Ranking minibinder variants against hydroxysteroid 17-beta dehydrogenase 7

Target, from mammalian hydroxysteroid 17-beta dehydrogenase 7: MRKVVLITGASSGIGLALCKRLLAEDDELHLCLACRNRNKAEAVRASLLASHPTAEVTIVQVDISNLQSVFRASKELKQRFQRLDCIYLNAGIMPNPQLNIKALFFGLFSS

Starting binder: PIYLEVEYAGQTERVPLPPDGPRRRTADFELEDGDPVAVEMLVIVETDPDGRPRAIIFGRPAPANPDAPPPKGIVKVRLRN

In silico complex, binder last:
């Protein structure tokens, strides 16, 4: 059974570099790319598979500023994988920080 | 007892988890030569079919001071027992 690694923010150049480093350490990993932009994630997946054809790469579309998107992605991950072995959170610089985690967590807190 | 092992900027923090339900958690990092950073996480803890805990985690590092620039770097998170 392949080890499964979840990577959020994987569509950036830093995310691609992380994925390549992980696959250099273990080229039979199953990487799960959690990204808001599917097209950028597909490009990352194509690049990784060209370099590491034995790897498995899955894309899960998620907008972490949207609670419904997070729960939908969580359900999809639970159905797809029995476990997640490691999770990387990638901090990229975002132009709109007001759609950030504060707005999401405020909704959870007010309940 | 389960916890998250949260690694950022060469430092590791442990964040305890209750055994069920979605949770908001924060790991705070006091950096030697920089502004403090909070890793804010939405953590969904469930029991897998074998009875073992598993976690799905979303989040990002954020500056503790809202006027500071967004922090750079990668946060590694692992569920530990």
């Amino acid at each position: 059974m392949r080890k499964v690694v979840l990577i959020t923010g994987a569509s950036s150049g830093i995310g691609l570099a992380l994925c390549k480093r992980l696959l250099a350490e273990d080229d039979e990993l199953h990487l799960c790319l959690a990204c808001r932009n599917r097209n950028k994630a597909e490009a990352v997946r194509a690049s990784l598979l060209a370099s590491h054809p034995t790897a498995e790469v899955t894309i899960v579309q998620v907008d972490i500023s949207n609670l419904q998107s997070v729960f939908r992605a969580s359900k999809e991950l639970k159905q797809r994988f029995q476990r997640l072995d490691c999770i990387y959170l990638n901090a990229g610089i975002m132009p709109n920080p007001q759609l950030n985690i504060k707005a999401l967590f405020f909704g959870l807190f007010s309940s | 007892p389960i916890y998250l092992e949260v690694e950022y900027a060469g430092q590791t923090e442990r964040v305890p988890l209750p055994p069920d339900g979605p949770r908001r958690r924060t790991a705070d990092f006091e950096l030697e030569d920089g502004d403090p950073v909070a890793v804010e996480m939405l953590v969904i803890v469930e029991t897998d079919p074998d009875g073992r805990p598993r976690a799905i985690i979303f989040g990002r590092p954020a500056p503790a001071n809202p006027d500071a620039p967004p922090p750079k770097g990668i946060v590694k998170v692992r569920l530990r027992n």

All structures and binding effects described here are computed predictions, not measurements.

1. Binder Val75, in strand 6, rests against target Leu89 and shares a backbone hydrogen bond with it. Should Val75Ala take priority over the starting binder? Yes, predicted binding rises sharply, and this candidate becomes the template, the design on which changes are made and judged. Ala75 keeps the hydrogen bond, and binder Pro61 and Ile74 gain contact with target Asn90, although binder Gly73 loses its bond to target Ala91. The smaller side chain probably lets the strand settle closer.

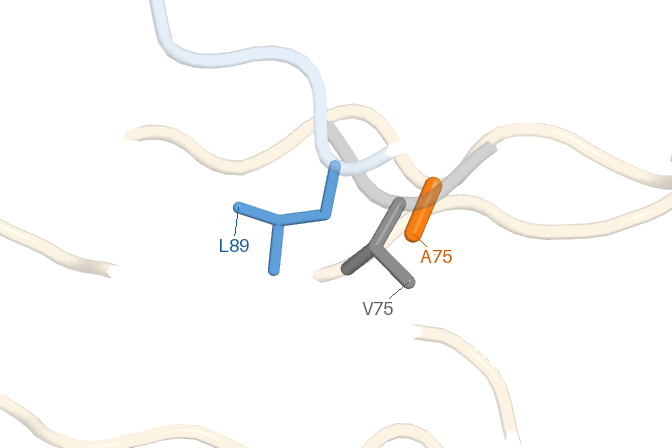
Val75Ala beside target Leu89, with the old side chain gray, the new one orange and the target residue blue. These views use one predicted model apiece and draw its polar contacts as dashes; only those that persist from model to model count as bonds in the text.

2. Binder Ala62, in strand 5, has no lasting contact with the target. Does Ala62Val leave binding unchanged? Yes, the prediction is about the same, and the template stays. Valine finds no steady partner either, which probably explains the tie.

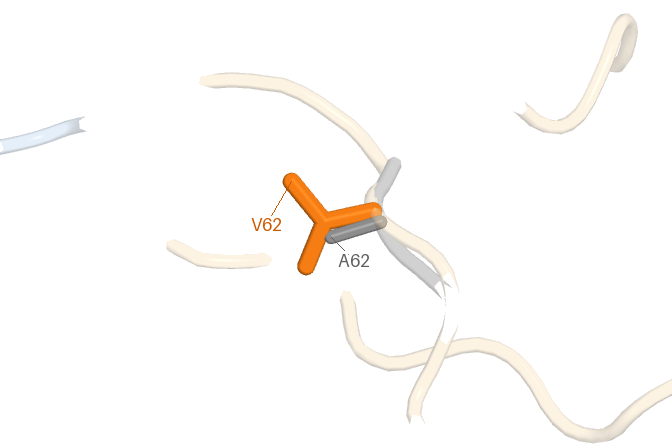
Ala62Val, with no target residue near enough to draw.

3. Binder Arg24, in strand 3, grazes target Phe105. Is Arg24Leu better, worse or a tie? It is predicted to be far worse. Leucine lies against target Ile101 and Phe105, so the contacts, which look improved, do not explain the drop.

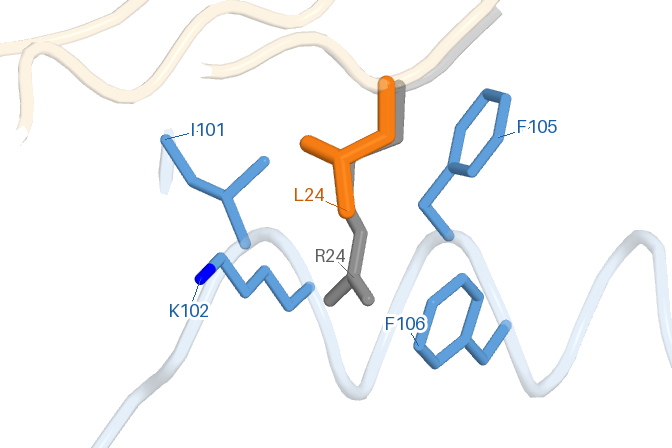
Arg24Leu with target Ile101, Lys102, Phe105 and Phe106.

4. In binder strand 5, Phe58 nestles among target Val62, Ile64, Val70 and Ser74, while neighbouring Gly59 skims target Thr8, Ile64 and Leu89. If you order Phe58Met/Gly59Leu, should you expect better or worse binding? Expect much worse. No reliable binding arrangement emerges. Losing the ring, crowding position 59 or both could be responsible.

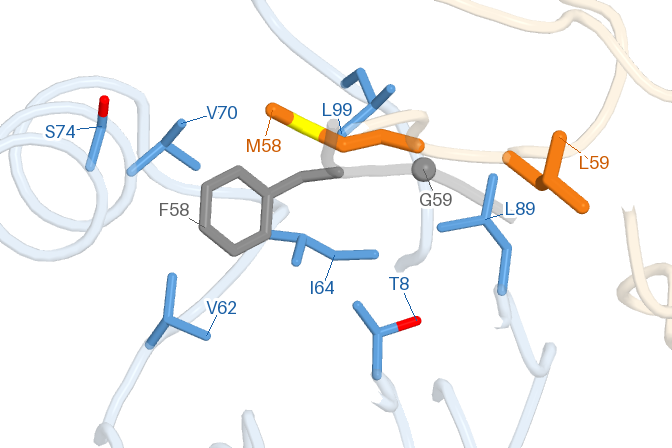
Phe58Met/Gly59Leu laid onto the template's pose, near target Val62, Ile64, Val70 and Leu89.

5. Also in binder strand 5, Ala55 brushes target Leu84 and Ile87, and Ile57 presses on target Ile87 and Leu89. Can Ala55Lys/Ile57Met out-bind the template? No, it is predicted to fall far short, and its placement is uncertain. A charged lysine beside hydrophobic residues may be costly, but its effect cannot be separated from methionine's.

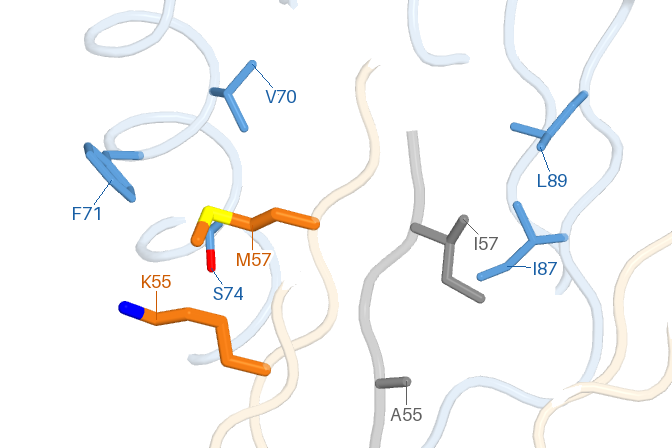
Ala55Lys/Ile57Met with target Val70, Phe71, Ser74, Ile87 and Leu89.

6. Ile57Gly removes the binder side chain that meets target Ile87 and Leu89. Can it be regarded as beneficial? No, it is strongly detrimental to modelled binding, and no dependable complex is predicted. Glycine is flexible and a poor strand former, so it may loosen strand 5.

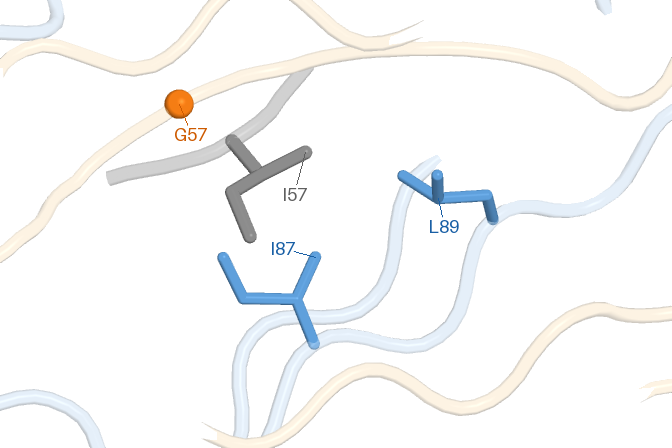
Ile57Gly with target Ile87 and Leu89.

7. Binder Arg23 and Arg24 lightly contact target Phe109 and Phe105, respectively. Should Arg23Lys/Arg24Glu be a priority to make? No, predicted binding falls. Lys23 has no steady target contact, while Glu24 leans on target Phe105. Arginine's flat, positive group may suit these aromatic rings better, though neither change can be blamed alone.

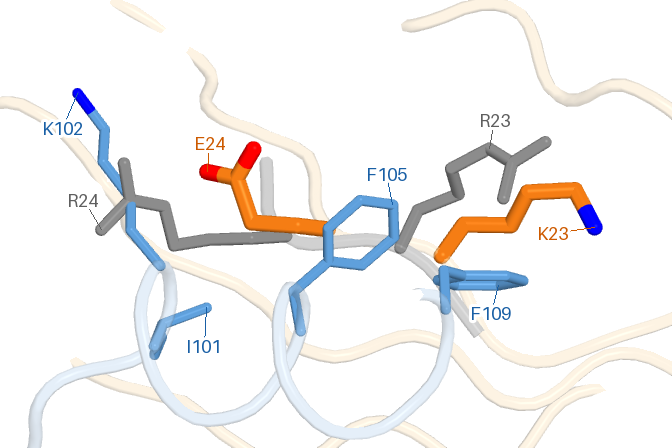
Arg23Lys/Arg24Glu with target Ile101, Lys102, Phe105 and Phe109.

8. Binder Arg54, in strand 5, lies along target Lys78 and hydrogen-bonds to the backbone of target Phe81 and Gln82. Does Arg54Val leave binding unchanged? No, computed binding goes down steeply. Valine only grazes target Leu84, and binder Pro61 loses contact with target Asn90. The likely cause is that valine has neither the reach nor the side-chain hydrogen-bond donors to hold the target loop.

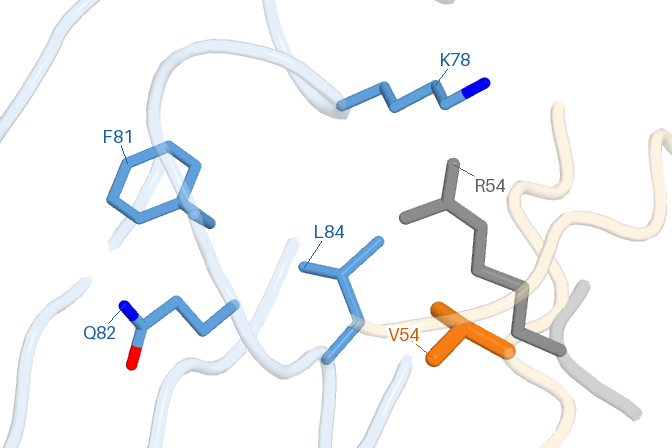
Arg54Val with target Lys78, Phe81, Gln82 and Leu84.

9. Binder Ala75 pairs backbone to backbone with target Leu89. Would you tag Ala75Leu as better, worse or a tie? Worse, by a wide predicted margin, and the candidate cannot be placed reliably. Since alanine outranks both valine and leucine, there appears to be little room here.

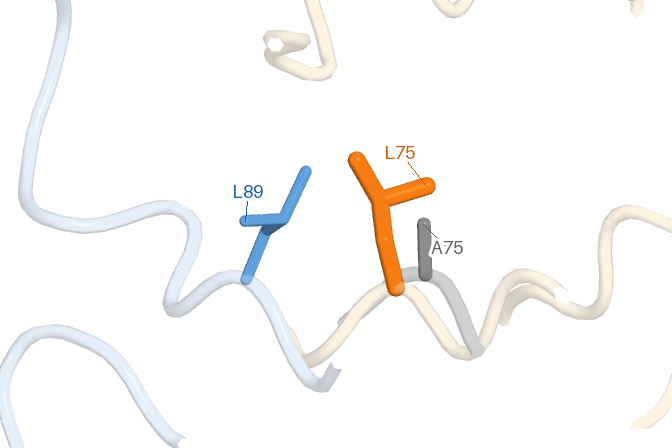
Ala75Leu with target Leu89.

10. Binder Ala55 just reaches target Leu84 and Ile87. For someone deciding whether to order Ala55Ser, does it bind better or worse than the template? Worse; predicted binding drops heavily. Serine retains only the light touch on target Leu84. Binder Pro22 gains contact with target Phe71, while binder Pro61 loses target Asn90. A hydroxyl probably pays a price for shedding water in these nonpolar surroundings.

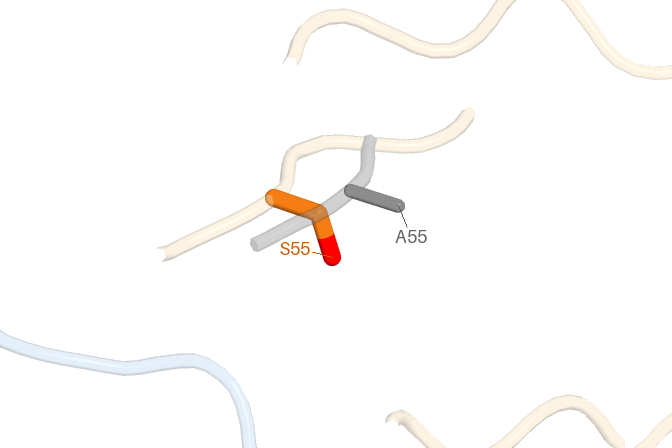
Ala55Ser, with no target residue close enough to be shown.

11. Asp50, in a binder loop, brushes target Gln82, and Lys76, in binder strand 6, lies across target Cys86 and Tyr88. Can Asp50Ile/Lys76Thr out-bind the template? No, modelled binding is far weaker, with no trustworthy pose. Threonine may be too short to replace lysine's packing, or isoleucine may suit the loop poorly.

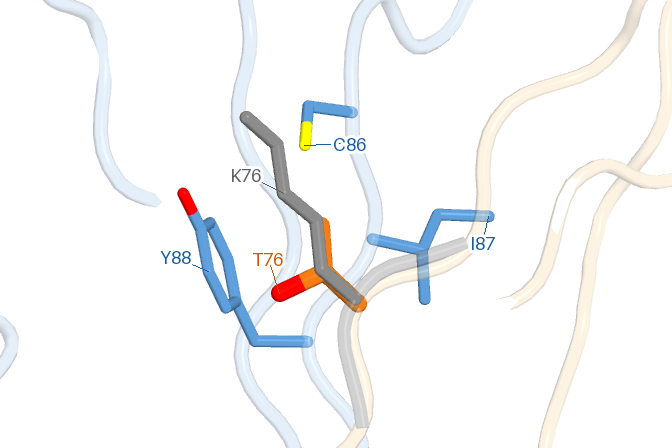
Lys76Thr laid onto the template's pose, beside target Cys86, Ile87 and Tyr88.

12. Binder Glu46, in strand 4, sits against target Lys78 in a salt bridge, and binder Arg60, in strand 5, meets target Pro97. Is Glu46Lys/Arg60Pro beneficial for engaging the target? No, it is predicted to be highly detrimental, and the binding geometry is unresolved. Either change could hurt: lysine puts like charges together, and proline removes a backbone hydrogen-bond donor from a strand.

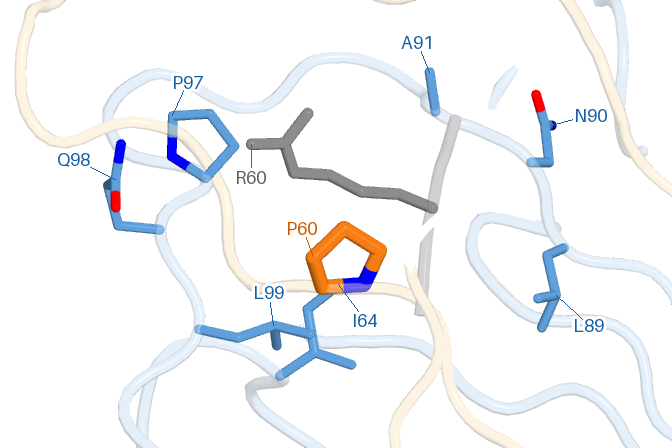
Arg60Pro laid onto the template's pose, near target Leu89, Asn90, Ala91 and Pro97.

13. The ring of binder Phe58 contacts target Val62, Ile64, Val70 and Ser74. Does Phe58Ile deserve priority? No, expected binding falls sharply, and no convincing complex emerges. Being hydrophobic seems insufficient here, perhaps because shorter, branched isoleucine cannot fill the space of a flat ring.

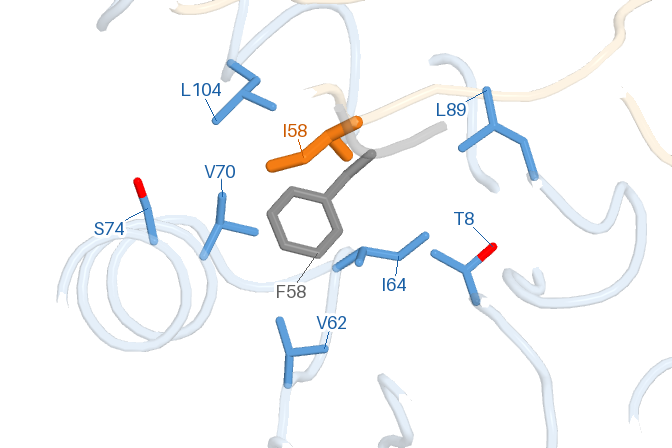
Phe58Ile with target Val62, Ile64, Val70 and Ser74.

14. Binder Leu42, in strand 4, touches target Leu104, while binder Phe58 occupies the patch around target Val70. Does Leu42Gln/Phe58Tyr leave binding as it is? No, predicted binding goes far down, leaving the new contacts uncertain. Both changes bring polar groups to largely hydrophobic surfaces, a plausible cost in either place.

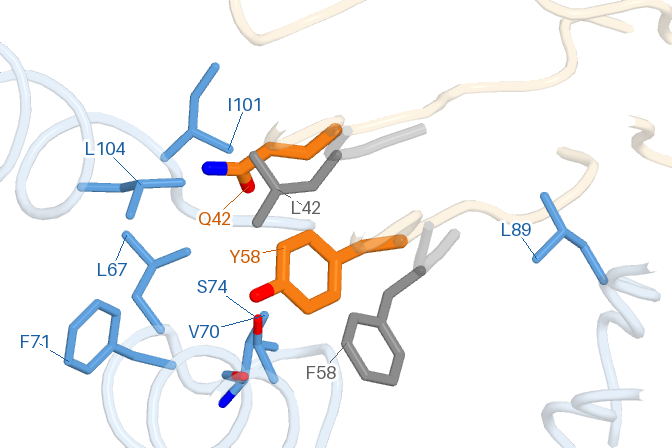
Leu42Gln/Phe58Tyr laid onto the template's pose, near target Leu67, Val70, Phe71 and Leu104.

15. Phe58Tyr alone adds a hydroxyl to the binder ring facing target Val62, Ile64, Val70 and Ser74. Is it better, worse or a tie? Far worse in the prediction, again without a reliable pose. The site probably lacks room or a partner for the hydroxyl. Because this change suffices for a large loss, the previous candidate says little about Leu42Gln.

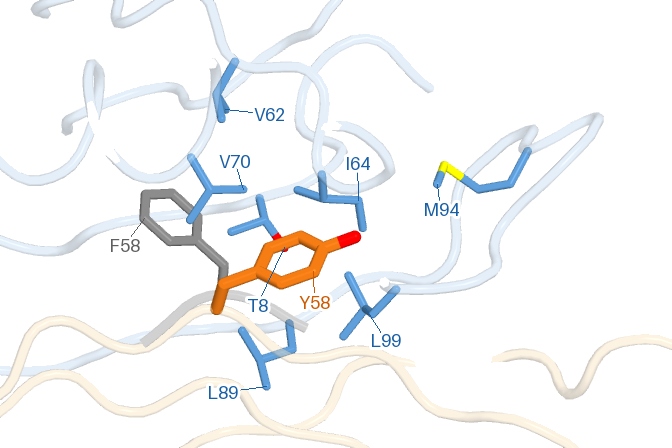
Phe58Tyr laid onto the template's pose, near target Thr8, Val62, Ile64 and Val70.

16. Binder Ile57 bears on target Ile87 and Leu89. If you order Ile57Ala, is it likely to bind better or worse? Better; predicted binding improves, and this candidate becomes the template. Alanine only skims target Leu6, Ile87 and Leu89, but binder Pro22 gains packing against target Phe71, as does binder Val77 against target Ile87. A methyl group may let the surrounding surfaces close up without introducing glycine's flexibility.

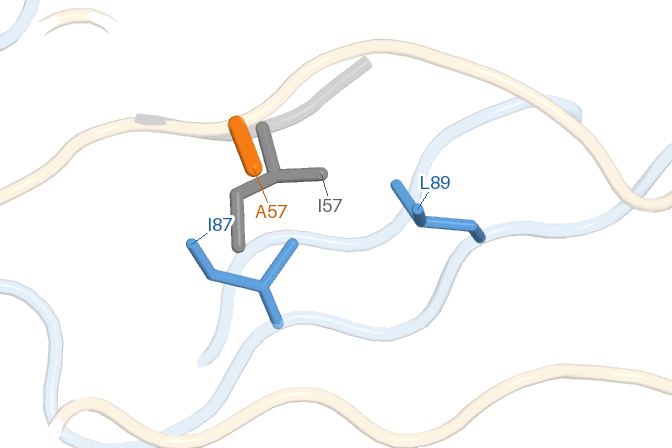
Ile57Ala with target Ile87 and Leu89.

17. In binder strand 6, Ile74 contacts target Ile14, Leu18, Tyr88 and Asn90. Binder Val77 rests on target Ile87 and Leu89, sharing a backbone hydrogen bond with the former. Can Ile74Leu/Val77Met out-bind the template? No, its computed binding falls far short, and its position on the target is unclear. Both changes remove beta-branching, which may weaken the strand or spoil its fit.

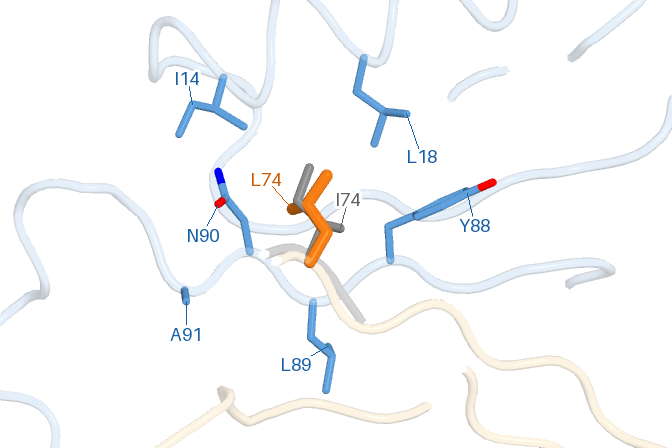
Ile74Leu with target Ile14, Leu18, Tyr88 and Asn90.

18. Binder Pro22, in strand 3, sits against target Phe71, and binder Glu46 forms a salt bridge with target Lys78. Can Pro22Val/Glu46Asp be regarded as beneficial? Yes, the predicted benefit is large, and this candidate becomes the template. Both new residues keep those interactions. Binder Asp48 and Pro49 now meet target Gln82, and Asp48 forms a salt bridge with target Arg83, though binder Arg54 loses its bond to target Phe81. Valine may steady the strand and the shorter aspartate may draw the target loop nearer, but neither change is tested alone.

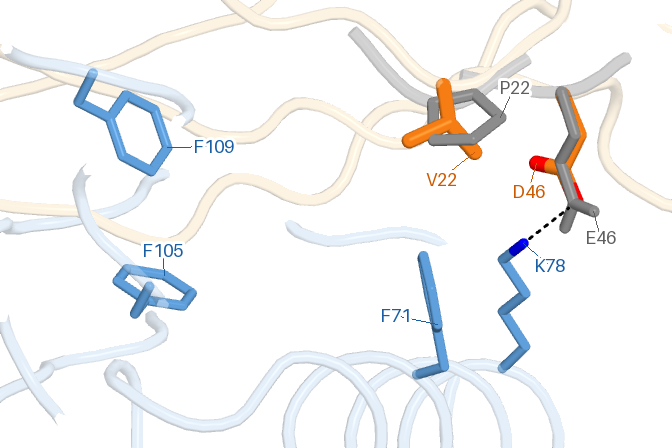
Pro22Val/Glu46Asp with target Phe71, Lys78, Phe105 and Phe109.

19. In this template, binder Arg60 makes only glancing contact with target Leu89, Asn90 and Ala91. Should Arg60Gln be prioritized? There is no particular reason to; predicted binding is about the same, and the template stays. Glutamine hydrogen-bonds to the backbone of target Ile93, and binder Gly73 regains its backbone bond to target Ala91, yet these contacts bring no clear advantage.

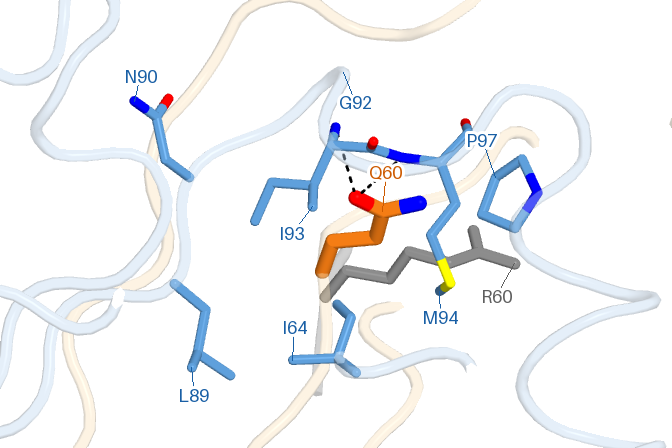
Arg60Gln with target Leu89, Asn90, Gly92 and Ile93.

The best design overall is candidate 18, which carries Pro22Val/Glu46Asp/Ile57Ala/Val75Ala. It is predicted to bind far better than the starting binder, with a confidently modelled interface.

Its sequence: PIYLEVEYAGQTERVPLPPDGVRRRTADFELEDGDPVAVEMLVIVDTDPDGRPRAIAFGRPAPANPDAPPPKGIAKVRLRN

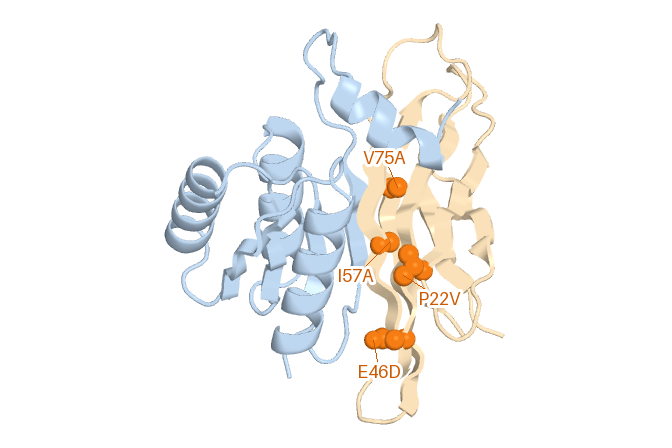
The final complex, with the target pale blue, the binder pale orange and the side chains that differ from the start as orange spheres.

The predictions favor a binder strand that pairs with the backbone of target Ile87 and Leu89 through binder positions 75 and 77. Alanine is preferred at binder positions 55, 57 and 75. Larger hydrophobic side chains lie around them: binder Phe58 against target Val62, Ile64 and Val70, binder Ile56 against the helix bearing target Leu77, and beta-branched Ile74 and Val77 along the binder's pairing strand. Binder Val22 and Ile44 cover target Phe71.

At the polar edge, the favored design has binder Asp46 facing target Lys78, binder Asp48 facing target Arg83, and binder Arg54 reaching the backbone of target Gln82. Arginine also fares best among the residues tried at binder position 24, whereas the binder tolerates glutamine at 60 and valine at 62. The predictions argue against replacing binder Phe58, even with tyrosine or isoleucine, and against bulk at 75, glycine at 57, a polar side chain at 55 or a short hydrophobic one at 54.